The target is a DUF218 domain-containing protein from Anaerostipes: MKTGFISDVNQIAGFLAERNIETLSRETLKAVSGQEQADAVLVFGNDLPYTAEFASEVFKKGIAKKMIFCGGIGHSTGRLRKAVGESPAYPWDTQELEDLTEAEIYARIACQIYKTDPADIYLDKESTNSGENAENALKIIKEHGIGKQILILIQDPLLQKRASASLKRYETESRIISYAPFIPRLKEDGAWQTEIKNLWSRERMLQLILGEISRLRDDENGYGPRGKDFIVHVDVPEPVIGAYERLKKEYPEIESGAR

The starting nanobody, numbered sequentially along its chain, is: EVQLVESGGRLVRTGGSLRLSCAASGYTISTYAMGWFRQAPGKEREVVAAIYPVLLVTWYADSVKGRFTISRDNAKNTVYLQMNSLKPEDTAVYYCARGGKGTYHGSSGFRADYWGQGTQVTVSS

All structures and effects described here are computed predictions, and none has been confirmed by experiment.

For the mutant combining binder Val54 to Thr, Leu55 to Gln and Tyr104 to Met, the predicted strength of binding shrinks sharply. In the parent sequence, CDR2 residues Val54 and Leu55 rest against target Leu100, Glu104, Ala107 and Cys111, a mostly helical patch, while Tyr104 in CDR3 meets target Pro118. The mutant has no reliable placement, perhaps because polar side chains cover this patch poorly.

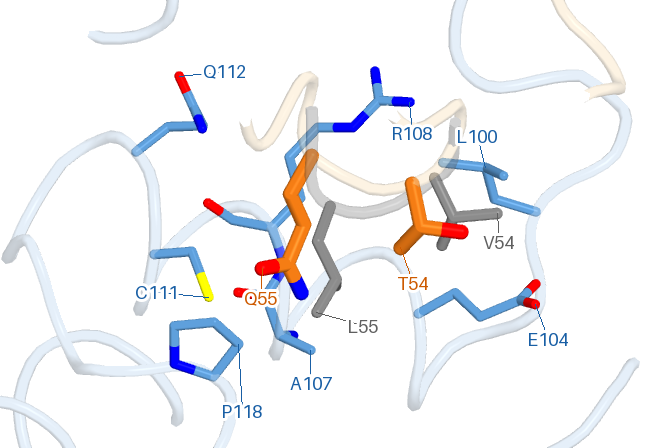
Val54 to Thr and Leu55 to Gln are overlaid on the parent pose near target Glu104 and Cys111, with old side chains gray, new ones orange and target residues blue. Dashes in these pictures mark polar contacts in a single prediction; the text follows the consensus of the predictions, so the two can differ.

When Val54 to Met and His105 to Ser are applied, contact with the target should weaken. Binder His105 hydrogen-bonds to the backbone of target Ile121 and lies against Tyr122, both in a strand. Serine may be too short to do either, but the mutant's position is uncertain and the longer methionine could also be responsible.

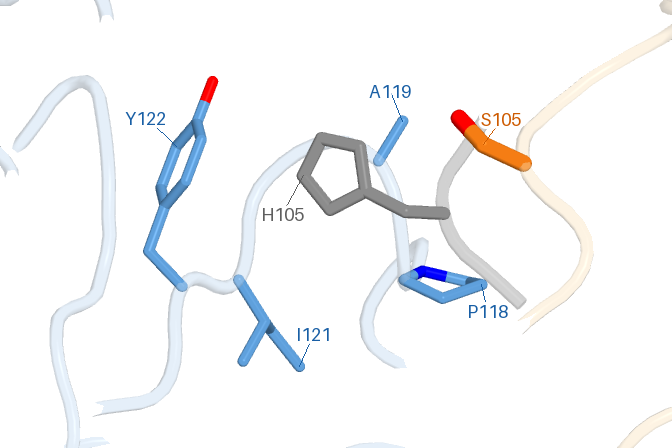
His105 to Ser is overlaid on the parent pose beside target Ile121 and Tyr122.

The mutant with Val54 to Ser, Gly106 to Asn and Ser107 to Gly is a keeper, predicted to bind better, and becomes the parent sequence. Ser54 gives up valine's contact with target Leu100 but gains a hydrogen bond to Glu104 and keeps the backbone bond to Arg108. Binder Leu55 shifts from target Cys111 to Glu104. Asn106 hydrogen-bonds to the backbone of target Ala119, which glycine only grazed, while position 107 makes no lasting contact either way. Either new bond could explain the gain.

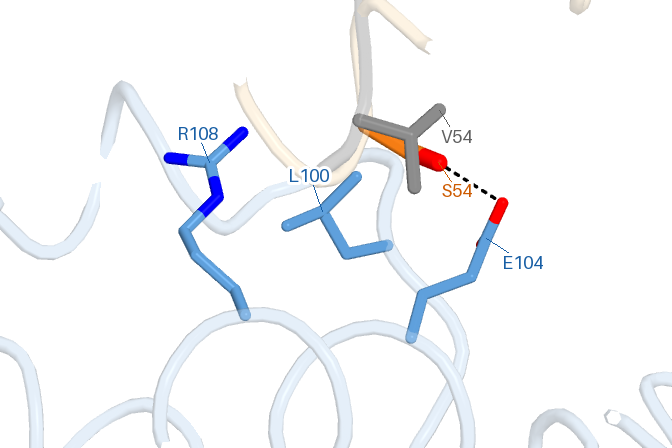
Val54 to Ser is shown with target Leu100, Glu104 and Arg108.

For the mutant with Ser54 to Asp, Leu55 to Glu and Lys101 to His, computed binding strength falls steeply. No dependable pose emerges, but Ser54 and Leu55 both touch target Glu104 in the parent, so two carboxylates here would probably be repelled. Binder Lys101 only brushes target Lys125 and Glu126, although losing its charge may also matter.

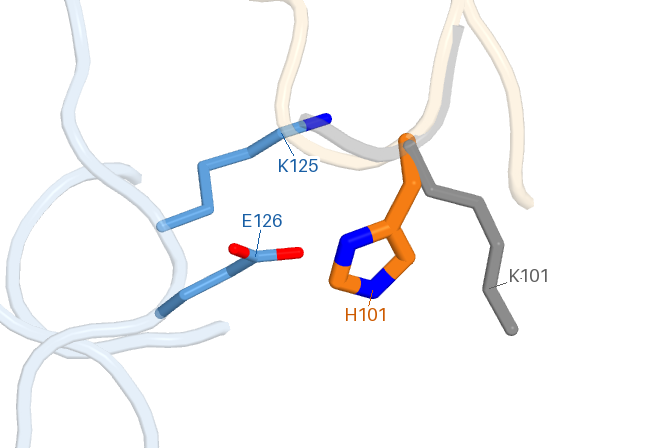
Lys101 to His is overlaid on the parent pose near target Lys125 and Glu126.

When Thr58 to Phe, Thr103 to Asn and Tyr104 to Thr are applied, binding is expected to weaken greatly. In the parent, Thr58 skims target Pro118, Thr103 leans on target Ile140, and Tyr104 pairs its backbone with that of target Leu123. That pairing does not strictly need tyrosine, but a branched threonine might distort the loop. With the mutant's placement unresolved, the cause stays open.

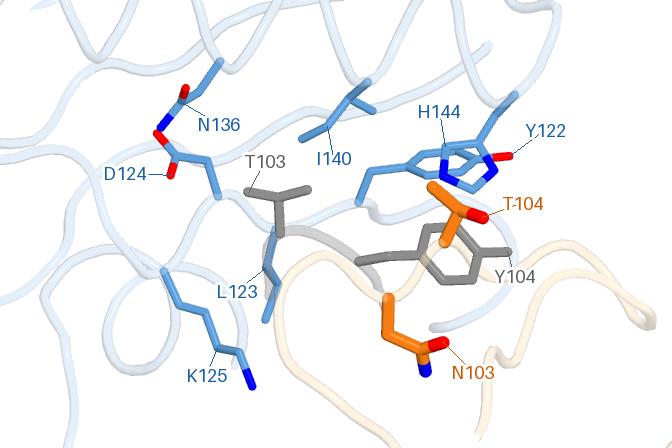
Thr103 to Asn and Tyr104 to Thr are overlaid on the parent pose near target Leu123 and Ile140.

The mutant with Ser54 to Thr, Leu56 to Tyr and Gly100 to Ala is one to drop, predicted to bind far worse. Binder Leu56 normally nestles among target Trp92, Arg108 and Gln112, and Gly100 lies just within reach of target Lys125. Threonine preserves the hydroxyl at 54, but all three mutations add bulk, so crowding may be why no convincing complex forms.

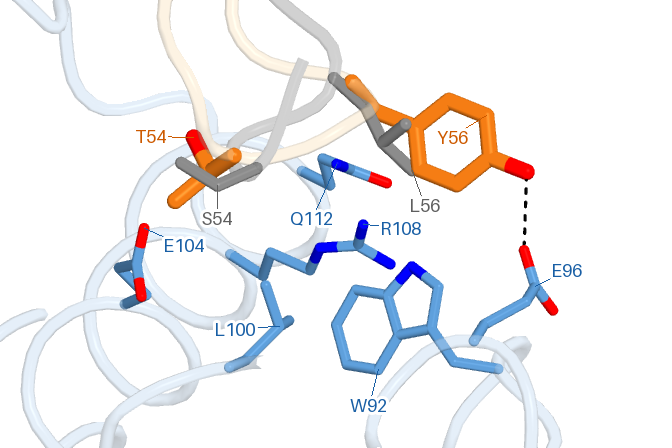
Ser54 to Thr and Leu56 to Tyr are shown with target Trp92, Glu104, Arg108 and Gln112.

For the mutant with Thr103 to Leu, Asn106 to Ser and Arg111 to Gln, modelled binding strength shrinks drastically, leaving no trustworthy pose. Neutral glutamine cannot keep the salt bridge from binder Arg111 to target Glu143. Serine may also miss the bond to target Ala119, and leucine may crowd target Ile140.

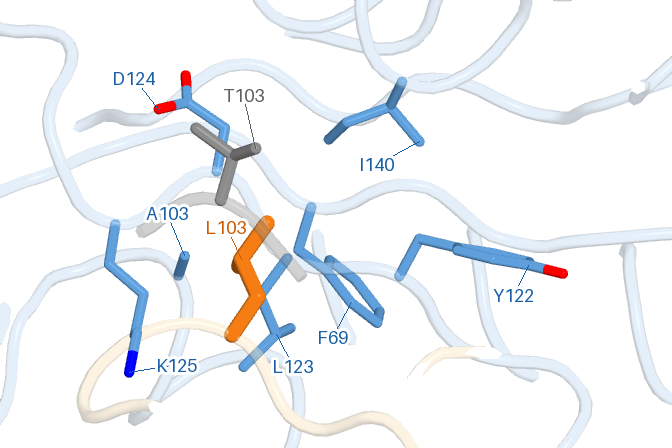
Thr103 to Leu is overlaid on the parent pose near target Leu123, Lys125 and Ile140.

When Ser54 to Trp and Gly100 to Tyr are applied, contact with the target should weaken severely. Large aromatic rings replace two tiny residues beside target Glu104 and Lys125, and the serine hydroxyl that bonds to Glu104 disappears. The binder cannot be placed with confidence, plausibly because one or both sites lack room.

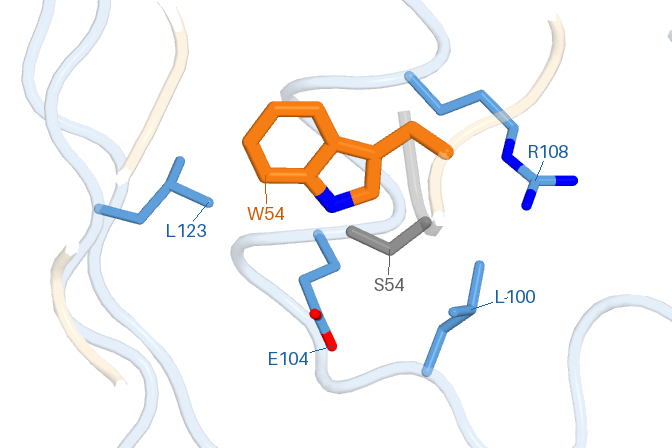
Ser54 to Trp is overlaid on the parent pose among target Leu100, Glu104 and Arg108.

The mutant with Leu55 to Tyr, Leu56 to Asn and Lys101 to Trp is a discard, expected to bind much worse. The parent's two leucines cover the target helix at Glu104, Ala107, Arg108 and Gln112, and both bond to Gln112 through their backbones. The mutant's contacts are unclear, but leucine likely suits the nonpolar parts of these residues better than a broad ring or a short amide does.

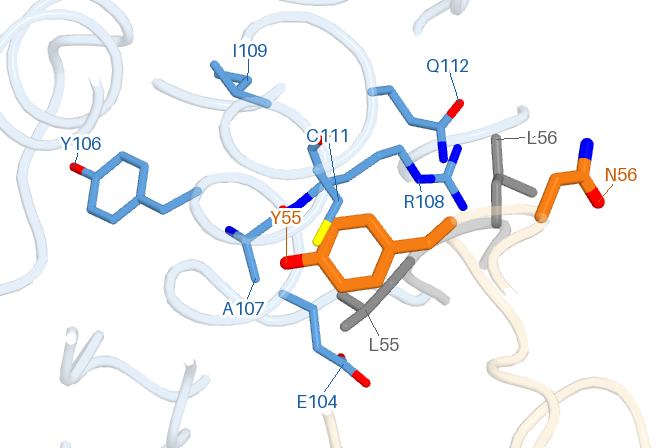
Leu55 to Tyr and Leu56 to Asn are overlaid on the parent pose along target Ala107, Arg108, Cys111 and Gln112.

For the mutant with Leu56 to His and Thr103 to Trp, predicted binding strength drops heavily, and no clear binding mode remains. Histidine brings polarity to the leucine's site beside target Trp92, while tryptophan may overfill the space by target Ile140. Either could account for the loss.

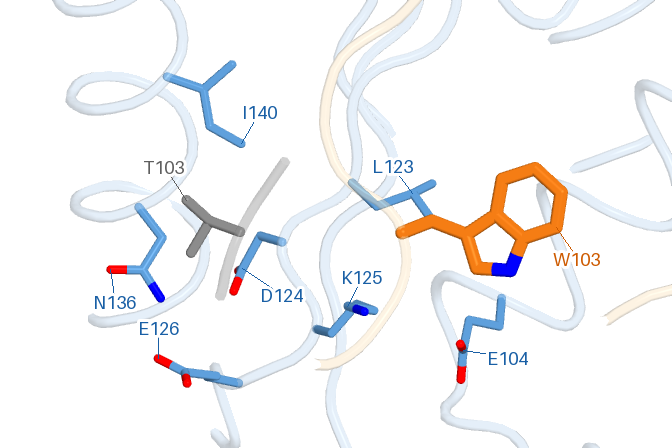
Thr103 to Trp is overlaid on the parent pose near target Lys125, Asn136 and Ile140.

When Thr103 to Ser, Ser108 to Pro and Gly109 to Asp are applied, contact with the target should strengthen, and this mutant becomes the parent sequence. Where glycine had no steady partner, Asp109 hydrogen-bonds to target Tyr122 and His144, both suitable donors for a carboxylate. Ser103 keeps the contact with target Ile140. Pro108, like the serine before it, has no consistent contact, though it may stiffen CDR3. Asp109 offers the most visible explanation, but it is not tested alone.

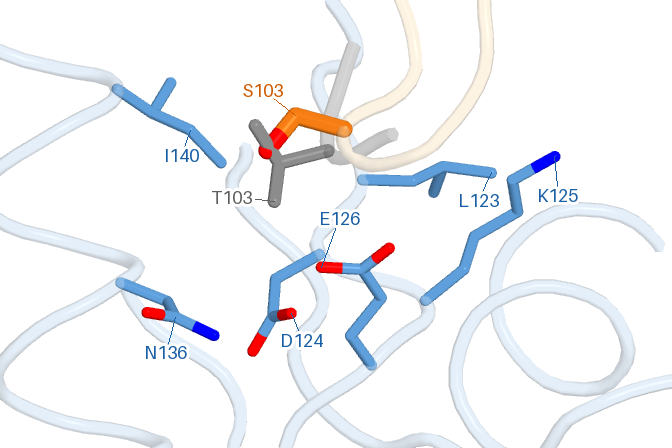
Thr103 to Ser is shown with target Leu123, Lys125 and Ile140.

The mutant with Leu56 to Gly, His105 to Tyr and Asn106 to Gly is set aside, computed to bind far worse and lacking a credible pose. The glycines strip away side chains that cover target Trp92, Arg108 and Gln112 at one site and Pro118 and Ala119 at the other. Binder His105 hydrogen-bonds to target His144 in this parent, an arrangement the longer tyrosine may not reproduce.

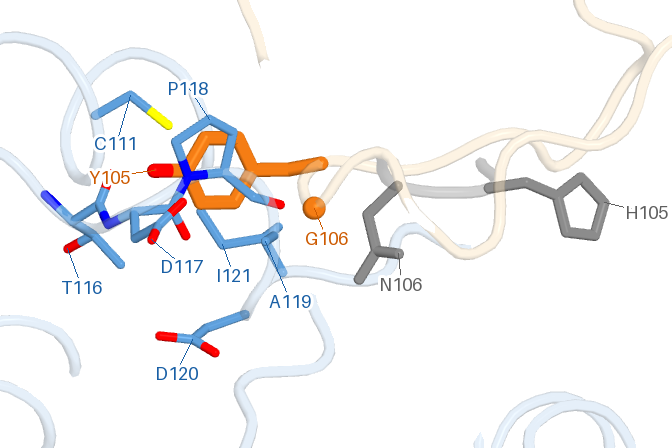
His105 to Tyr and Asn106 to Gly are overlaid on the parent pose near target Pro118, Ala119 and Ile121.

For the mutant with Ser54 to Val, Leu56 to Asn and Asn106 to Ser, expected binding strength shrinks greatly, and the placement becomes unreliable. Valine cannot make the side-chain bond to target Glu104, and serine offers less surface to target Pro118 and Ala119. Since the starting design accommodates Val54, suspicion falls more on losing the nonpolar contacts of Leu56.

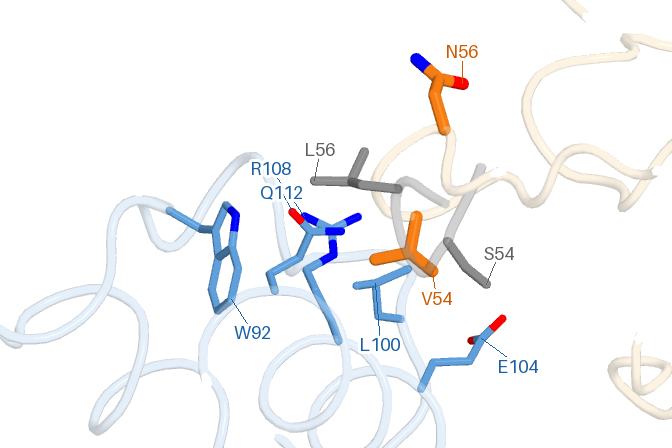
Ser54 to Val and Leu56 to Asn are overlaid on the parent pose near target Trp92, Glu104 and Arg108.

When Gly102 to Glu and Asn106 to Gly are applied, binding is predicted to strengthen, and both mutations are kept. Glu102 turns a glancing contact into a backbone-to-backbone hydrogen bond with target Lys125, and lies against target Glu126 despite their like charges. Gly106 exchanges contact with target Pro118 and Ala119 for a backbone bond with Ile121, while binder Asp109 loses its bond to target His144. Longer backbone pairing appears to outweigh these costs. The result also suggests that Gly106 is not the main problem in the mutant combining it with Gly56 and Tyr105.

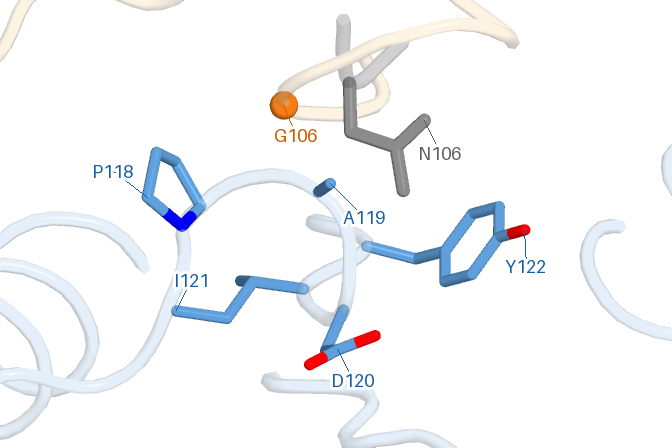
Asn106 to Gly is shown with target Pro118, Ala119 and Ile121.

The top-ranked design carries Val54 to Ser, Gly102 to Glu, Thr103 to Ser, Ser107 to Gly, Ser108 to Pro and Gly109 to Asp. It is predicted to bind far better than the start, with a confidently modelled interface.

Its sequence is: EVQLVESGGRLVRTGGSLRLSCAASGYTISTYAMGWFRQAPGKEREVVAAIYPSLLVTWYADSVKGRFTISRDNAKNTVYLQMNSLKPEDTAVYYCARGGKESYHGGPDFRADYWGQGTQVTVSS

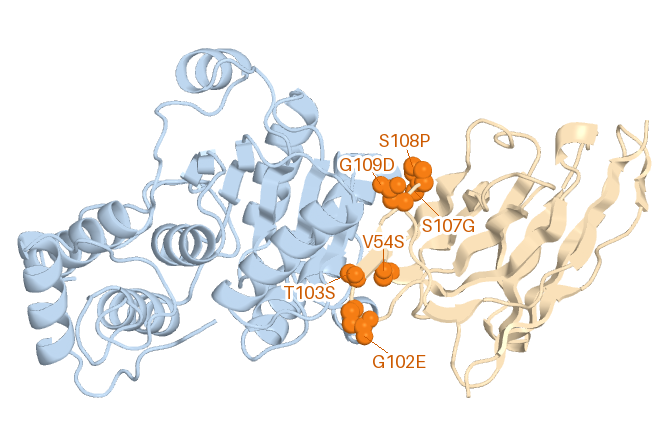
The whole complex shows the target in pale blue and the binder in pale orange, with side chains that differ from the start as orange spheres.

The predictions favor a binder that holds this target in two ways. Against the target helix running through Glu104 and Gln112, CDR2 does best with a small, unbranched hydrogen-bond donor at 54, leucines at 55 and 56, and the unvaried Val57 over target Cys111 and Pro118. Along the target stretch from Ile121 to Lys125, CDR3 works largely through its backbone, at positions 100 to 102, 104 and 106. A small hydroxyl side chain suits 103, and glycine suffices at 106. Binder Tyr104 and His105 lay their rings against target Leu123, Tyr122 and His144, a carboxylate at 109 bonds to target Tyr122, and binder Arg111 reaches target Glu143.

The predictions disfavor replacing either leucine, putting acids at 54 and 55, adding bulk at 54, 100 or 103, and giving up binder Lys101, Tyr104, His105 or Arg111. Because every mutant combines mutations, each of these preferences is an inference. The most consistent pattern is compact, mostly nonpolar side chains against the helix, with a CDR3 free to pair its backbone along the strand.